# Mutating a minibinder against an archaeal DUF2096 protein

The site posed a problem of mixed chemistry: exposed hydrophobic side chains lay among lysines and arginines, on helices flanking the edge of a β-sheet. A binder had to cover nonpolar surface while leaving charged groups and backbone amides with partners or access to water. The target was a DUF2096 domain-containing protein from a Candidatus Bathyarchaeota archaeon.

Target sequence: MGYLSLWKILESMTIELRKSGVDIPPEVMNDLRYARTLINILKADPSSFETKNRIDEYLHNVELYLISEALAKFGEEKVNIWLRRLEEAEREEEDYGEYRFIPGLPRDKRWVRVKISEKTPLDSIKKAAEEAKLSFEMQKNGFVLIYGEENQLKDFIKKITSMSRT

Starting 80-residue minibinder: MTREEAEKLLKELADDGEQLAELFDAEEVDLEAHQYTNGTPVVFAVVFGKDGSLEMDYPVPFDSAKKTLDELIEVLKEAQ

The two are predicted to dock like this:
């Protein structure tokens, strides 16, 4: 079950409905927020049947409301596009991946991981880490692990954030 | 950590997450509760910048997550 994908589709539906002048009841928006909180908790305990059941209940309630309103506002053809996306998302498996756990790193070392991209190229990441006096290590999937002391990590994060804006 | 503890903390951090999204100019900052293999609880601040401008994972200790993220917020505010 691709809960995050489902959630993002439903959130996008709320945006489109609001653009068209529909006021979405606060209780529906609260259910969407609670579902997101539970999805994040499920990442910490992926086998929790109780958490999955609660997510299903919140997302189902939101979906019923949003589909009904979208059908009235946009018609069947556009709603069928959303229904197909929701069905595809229901067939997905969320991959929480073990890459968030770094074996061998000392427990007292803090870290941050940054993806190499056009706005944050490897040379710029290395330079920011060196200026902050941090160590770095290449990861699979195009990430760079930066590690050291917390205050130095905050300096690094500040530098990399400024770079990504330009 | 228990499910109830994680829910309480993530609700408490919701405003921090919104402030961080603004300060990073991000499409999303996702706050996720996890446990390391050794059982140590952690909160990940996962940053997705607009148009793929920044993609970053920042884990903070569960027991000090509010303080740590508040300090980061202050650092980022002073850089603006």

All structures were predictions, and effects on binding were computed from the modelled interfaces rather than measured. Each variant was compared with its parent, the best design up to that point.

## 1. V60N

V60N scored far below the parent. The binder's V60, in strand 3, had only grazed target R110, yet the asparagine variant had no reliable pose. So small a contact did not explain the result; valine may have supported the strand itself.

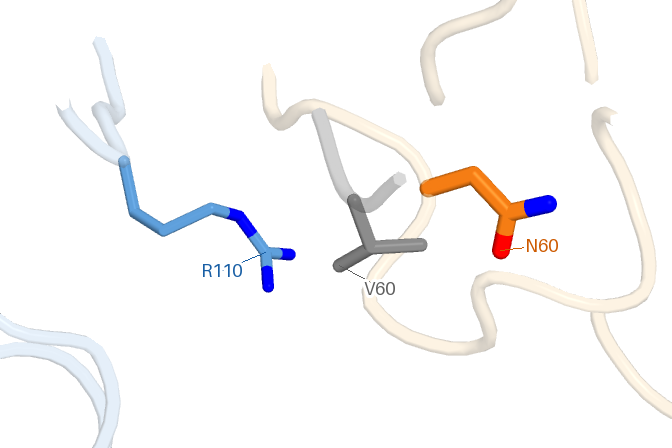
V60N near target R110, with the old side chain gray, the new one orange and target residues blue. In every panel, a dashed line is a polar contact in that particular model; the text goes by what most predictions agree on, which may be fewer bonds.

## 2. P59W

P59W gave a poorer predicted binder. In strand 3, proline had packed against target W111 and made a backbone hydrogen bond to target R110. Tryptophan touched both residues but lost that bond, and the binder moved. Its bulk may have disturbed the fit between the strands.

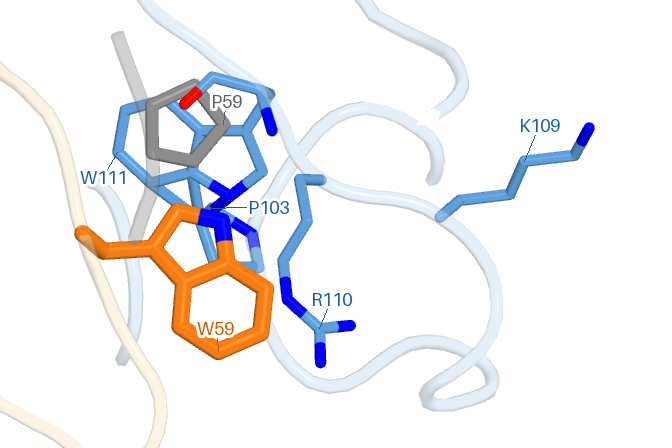
P59W with target P103, K109, R110 and W111.

## 3. T37M

T37M was predicted to be tolerated, with no gain, and was not kept. This binder loop threonine had brushed target F101, and methionine found no lasting contact. The longer hydrophobic chain apparently had nothing to cover in this pose.

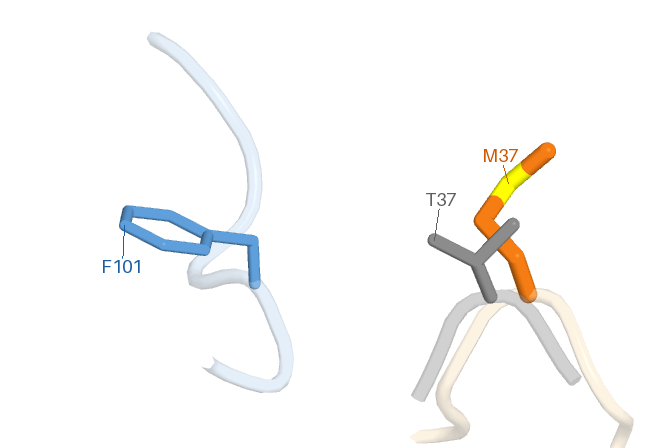
T37M beside target F101.

## 4. R3F

R3F scored about level with the parent, which stayed. Near the binder's N-terminus, arginine had hydrogen-bonded to target S48 and formed a salt bridge with target E50. Phenylalanine instead lay against target Y34, T37, L38, I41 and R54. The added packing may have merely offset the polar bonds lost here and in binder strand 1.

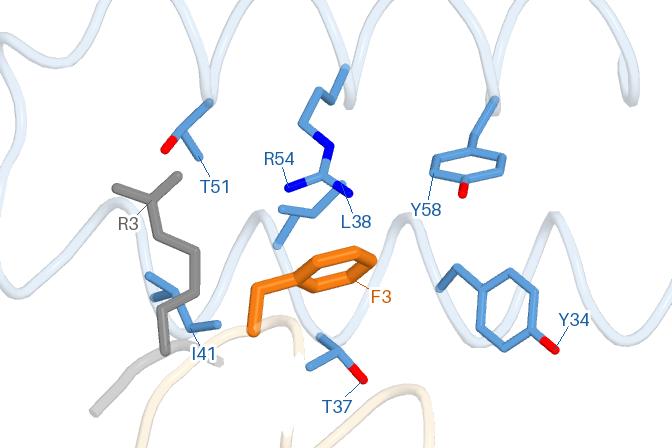
R3F among target Y34, T37, L38, I41 and R54.

## 5. V60P

V60P was predicted to be severely damaging. As with asparagine, the complex could not be modelled with confidence. Proline lacks a backbone NH and asparagine is a weak strand former, so both results suggested a structural role for the binder's hydrophobic, β-branched valine.

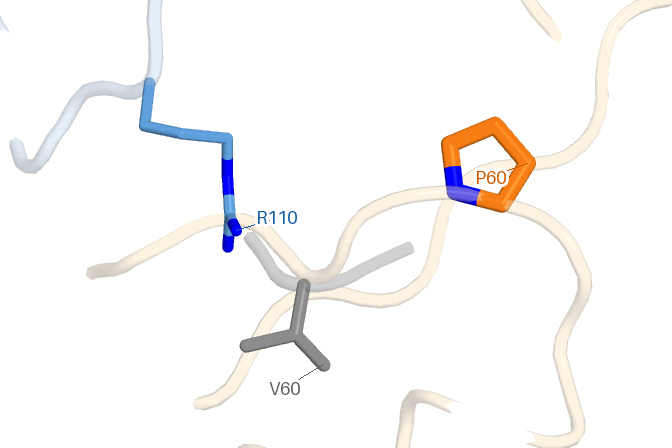
V60P near target R110, with the variant superposed on the parent's pose.

## 6. A6Y

A6Y scored below the parent. Alanine in binder helix 1 had lightly touched target I41, whereas tyrosine made no persistent contact. Salt bridges to target E50 and R36 and a hydrogen bond to target N40 disappeared elsewhere, perhaps because accommodating the ring displaced nearby binder residues.

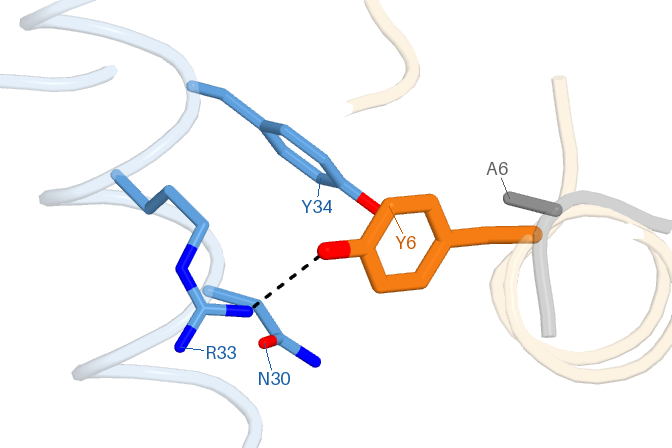
A6Y with target N30, R33 and Y34, the parent superposed on the new pose.

## 7. H34D

H34D left predicted binding essentially unchanged and was not carried forward. Histidine in binder strand 1 had skimmed target K43 and R100, and aspartate only skimmed K43. Despite these basic neighbours, the new charge formed no salt bridge of its own.

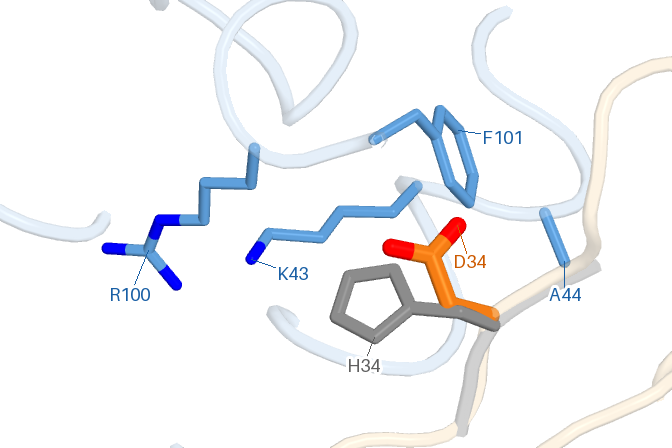
H34D near target K43, A44, R100 and F101.

## 8. F44Y

F44Y was predicted to be neutral, so the parent stood. Both rings packed from binder strand 2 against target R100 and W111. The hydroxyl-bearing tyrosine added a hydrogen bond to the R100 backbone, but binder Y36 lost its bond to W111, possibly cancelling the benefit.

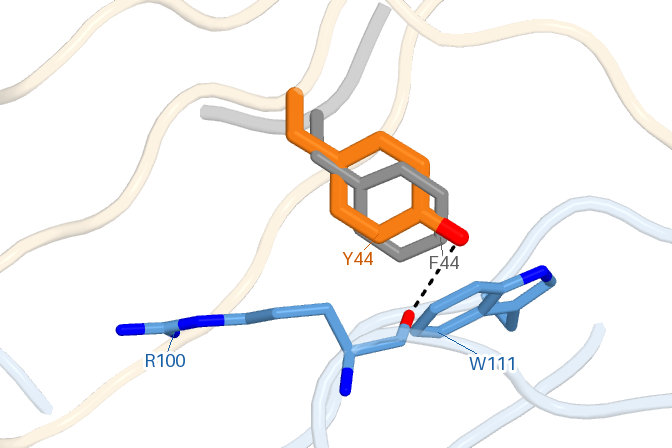
F44Y against target R100 and W111.

## 9. E7P

E7P scored above the parent and replaced it. Glutamate in binder helix 1 had rested on target L38 and I41; proline had no stable target contact. The pose changed: binder E28 switched its salt bridge from target R36 to R33, and binder D30 left target R36 and N40 to hydrogen-bond with target T37. The benefit was probably indirect, with proline altering the start of the helix, or removing a charge from a nonpolar patch, so that the sheet could settle differently.

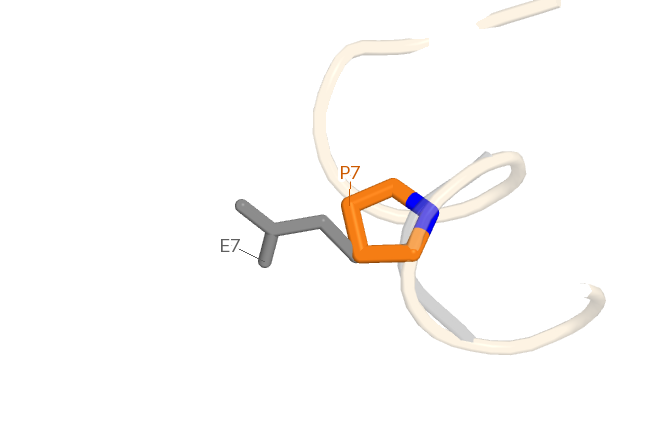
E7P, with the parent superposed on the new pose and no target residue near enough to draw.

## 10. E55Y

E55Y made a much poorer predicted binder. In the new parent, this strand 3 glutamate had formed a salt bridge with target R36, hydrogen-bonded to target N40 and packed against target K115 and F143. Tyrosine kept only the backbone pairing with K115, and the pose shifted. A bulky neutral ring seemed ill-suited to these polar partners.

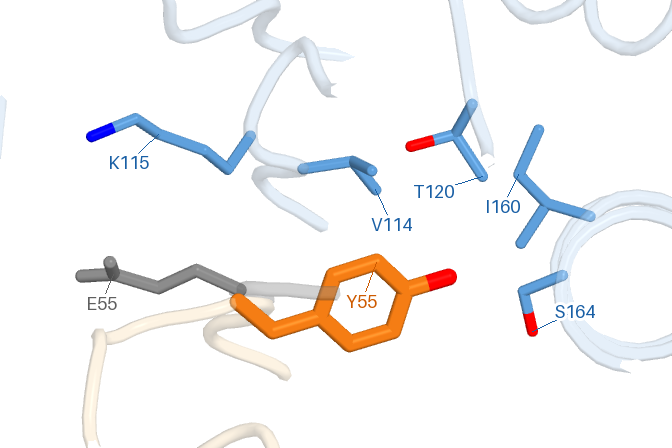
E55Y with target V114, K115, T120, I160 and S164, the parent superposed on the new pose.

## 11. E55L

E55L also scored below the parent, though less steeply. Leucine likewise retained just the backbone bond to target K115, and the binder moved again. Losing the same contacts with two different side chains suggested that the carboxylate mattered, with tyrosine's size perhaps adding a further penalty.

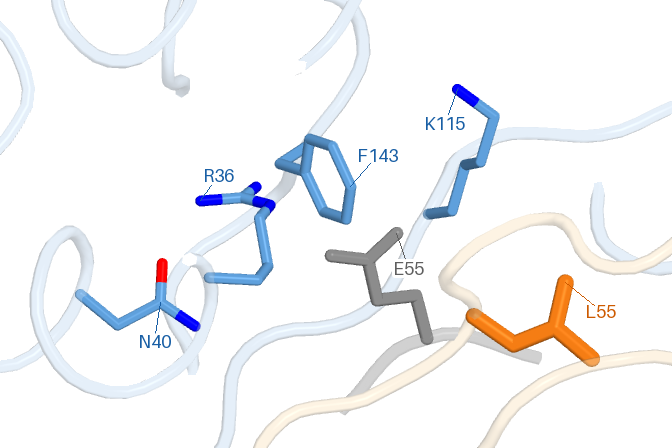
E55L among target R36, N40, K115 and F143.

## 12. D57E

D57E was predicted to be damaging. Both acids, in binder strand 3, made a backbone bond and a salt bridge with target R113, but only aspartate also packed against and hydrogen-bonded to target N40. The pose shifted as well. With charge conserved, the extra methylene was the likely cause.

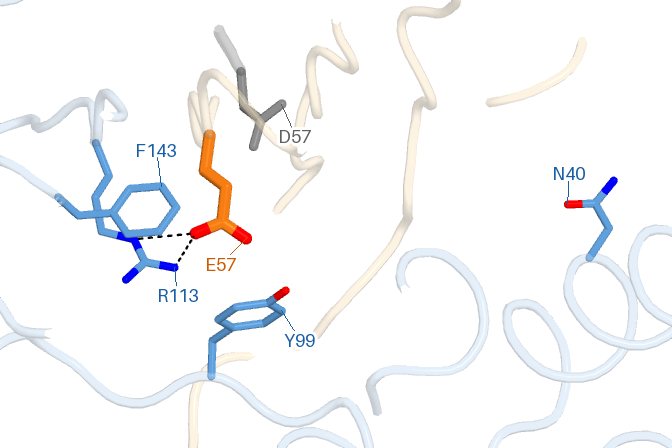
D57E with target N40, Y99, R113 and F143.

## 13. Y36F

Y36F was predicted to be advantageous and became the parent, retaining E7P. Both rings packed from binder strand 1 against target A44 and D45. Elsewhere, binder E32 gained packing on target T37 and binder L54 on target R36, while binder E28 lost its salt bridge. The ring's own contacts did not explain the gain, although tyrosine's hydroxyl, with no target partner in this pose, may have been costly to bury.

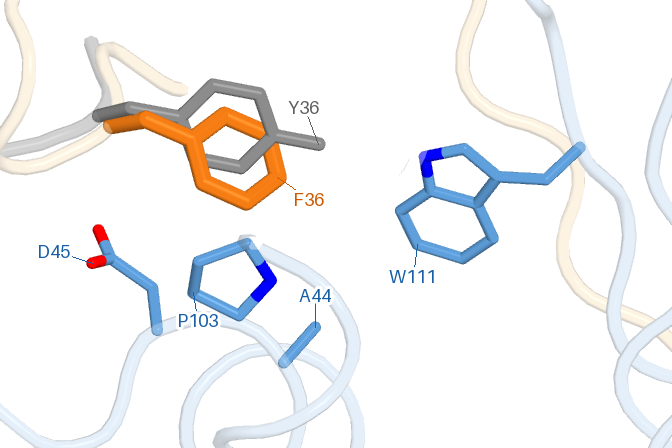
Y36F with target A44, D45, P103 and W111.

## 14. F48S

F48S fell far below the parent in score. Phenylalanine in binder strand 2 had lain against target R33 and R36, whereas serine held no contact, and neighbouring packing on both arginines also disappeared. An aromatic face suits arginine's flat guanidinium and aliphatic stem, which serine was probably too small to cover.

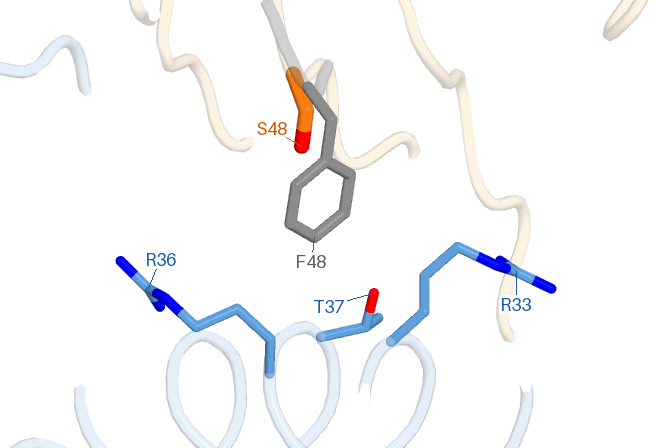
F48S with target R33, R36 and T37.

## 15. F44V

F44V was a far poorer predicted binder. By now this strand 2 phenylalanine spanned target I41 and W111. Valine touched target Y99 instead, in a shifted pose that put binder E28 near the like-charged target E11. Since tyrosine had been tolerated in the earlier pose, the position appeared to need a large ring.

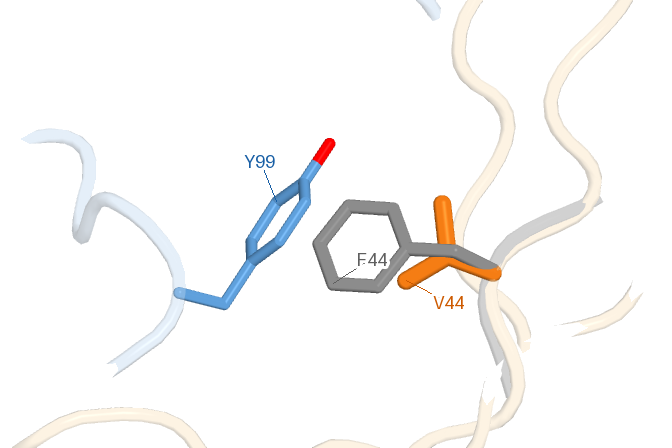
F44V near target Y99, with the parent superposed on the new pose.

## 16. F24W

F24W was predicted to be strongly damaging. Tryptophan in binder helix 1 preserved phenylalanine's packing on target I157 and T161 and even added a hydrogen bond to T161. However, binder H34, F48 and L54 lost contacts elsewhere. The larger ring may have wedged the interface apart, something the local contacts alone did not show.

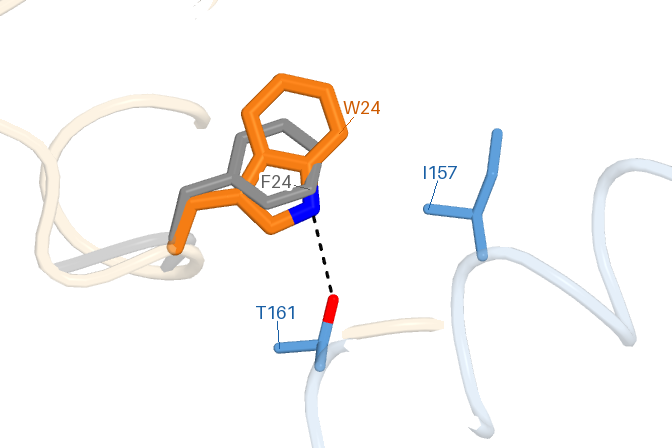
F24W against target I157 and T161, with the parent superposed on the new pose.

## 17. Y58V

Y58V scored far below the parent. Tyrosine in binder strand 3 had covered target V112 and I157 while hydrogen-bonding to target E150. Valine still touched the hydrophobic pair but could not make that bond. Both the hydroxyl and the ring's bulk may have mattered; this variant did not separate them.

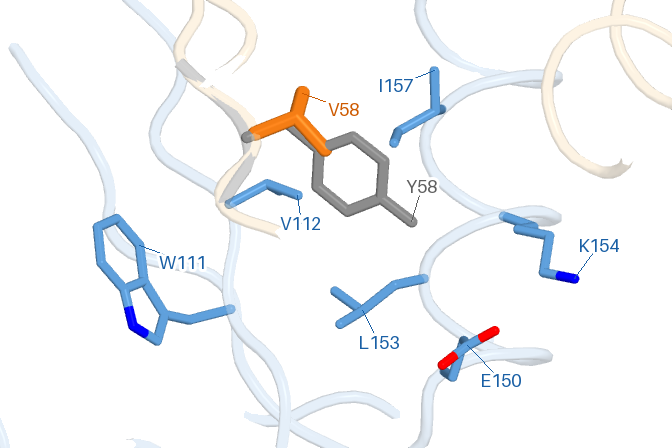
Y58V among target W111, V112, E150, L153, K154 and I157.

## The resulting design and the target's preferences

The best design carried E7P and Y36F. It scored far above the starting minibinder, with a confidently predicted interface.

Final sequence: MTREEAPKLLKELADDGEQLAELFDAEEVDLEAHQFTNGTPVVFAVVFGKDGSLEMDYPVPFDSAKKTLDELIEVLKEAQ

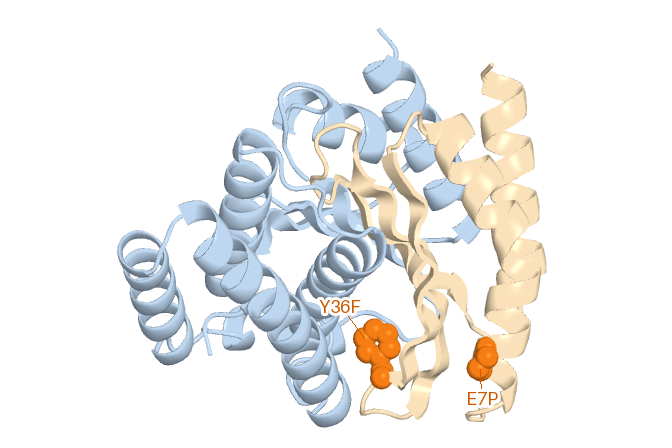
The final complex, with the target pale blue, the binder pale orange and the mutated side chains as orange spheres.

The predictions favored pairing binder strand 3 with the target's sheet through backbone bonds to R113 and K115. Along that strand they favored glutamate at 55, finally bridged to target K119, a short aspartate at 57 reaching target N40 and R113, tyrosine at 58 reaching target E150, and the original proline and valine at 59 and 60.

Aromatic rings of suitable size appeared to carry much of the packing: binder F24 on target I157 and T161, F36 on target A44 and D45, F44 on target I41 and W111, and F48 on target R33 and R36. Binder M56, L72 and L76 also covered target I157, and binder D30, E32 and E71 paired with target R33, R54 and K154, though none of these was mutated. Proline was preferred to glutamate at binder position 7, apparently for its effect on the pose.

The models argued against shrinking the rings at binder positions 44, 48 and 58, adding bulk at 6, 24 and 59, neutralizing 55, lengthening 57, or placing asparagine or proline at 60. An extra hydrogen bond or hydrophobic contact brought no predicted gain by itself when other contacts were given up for it.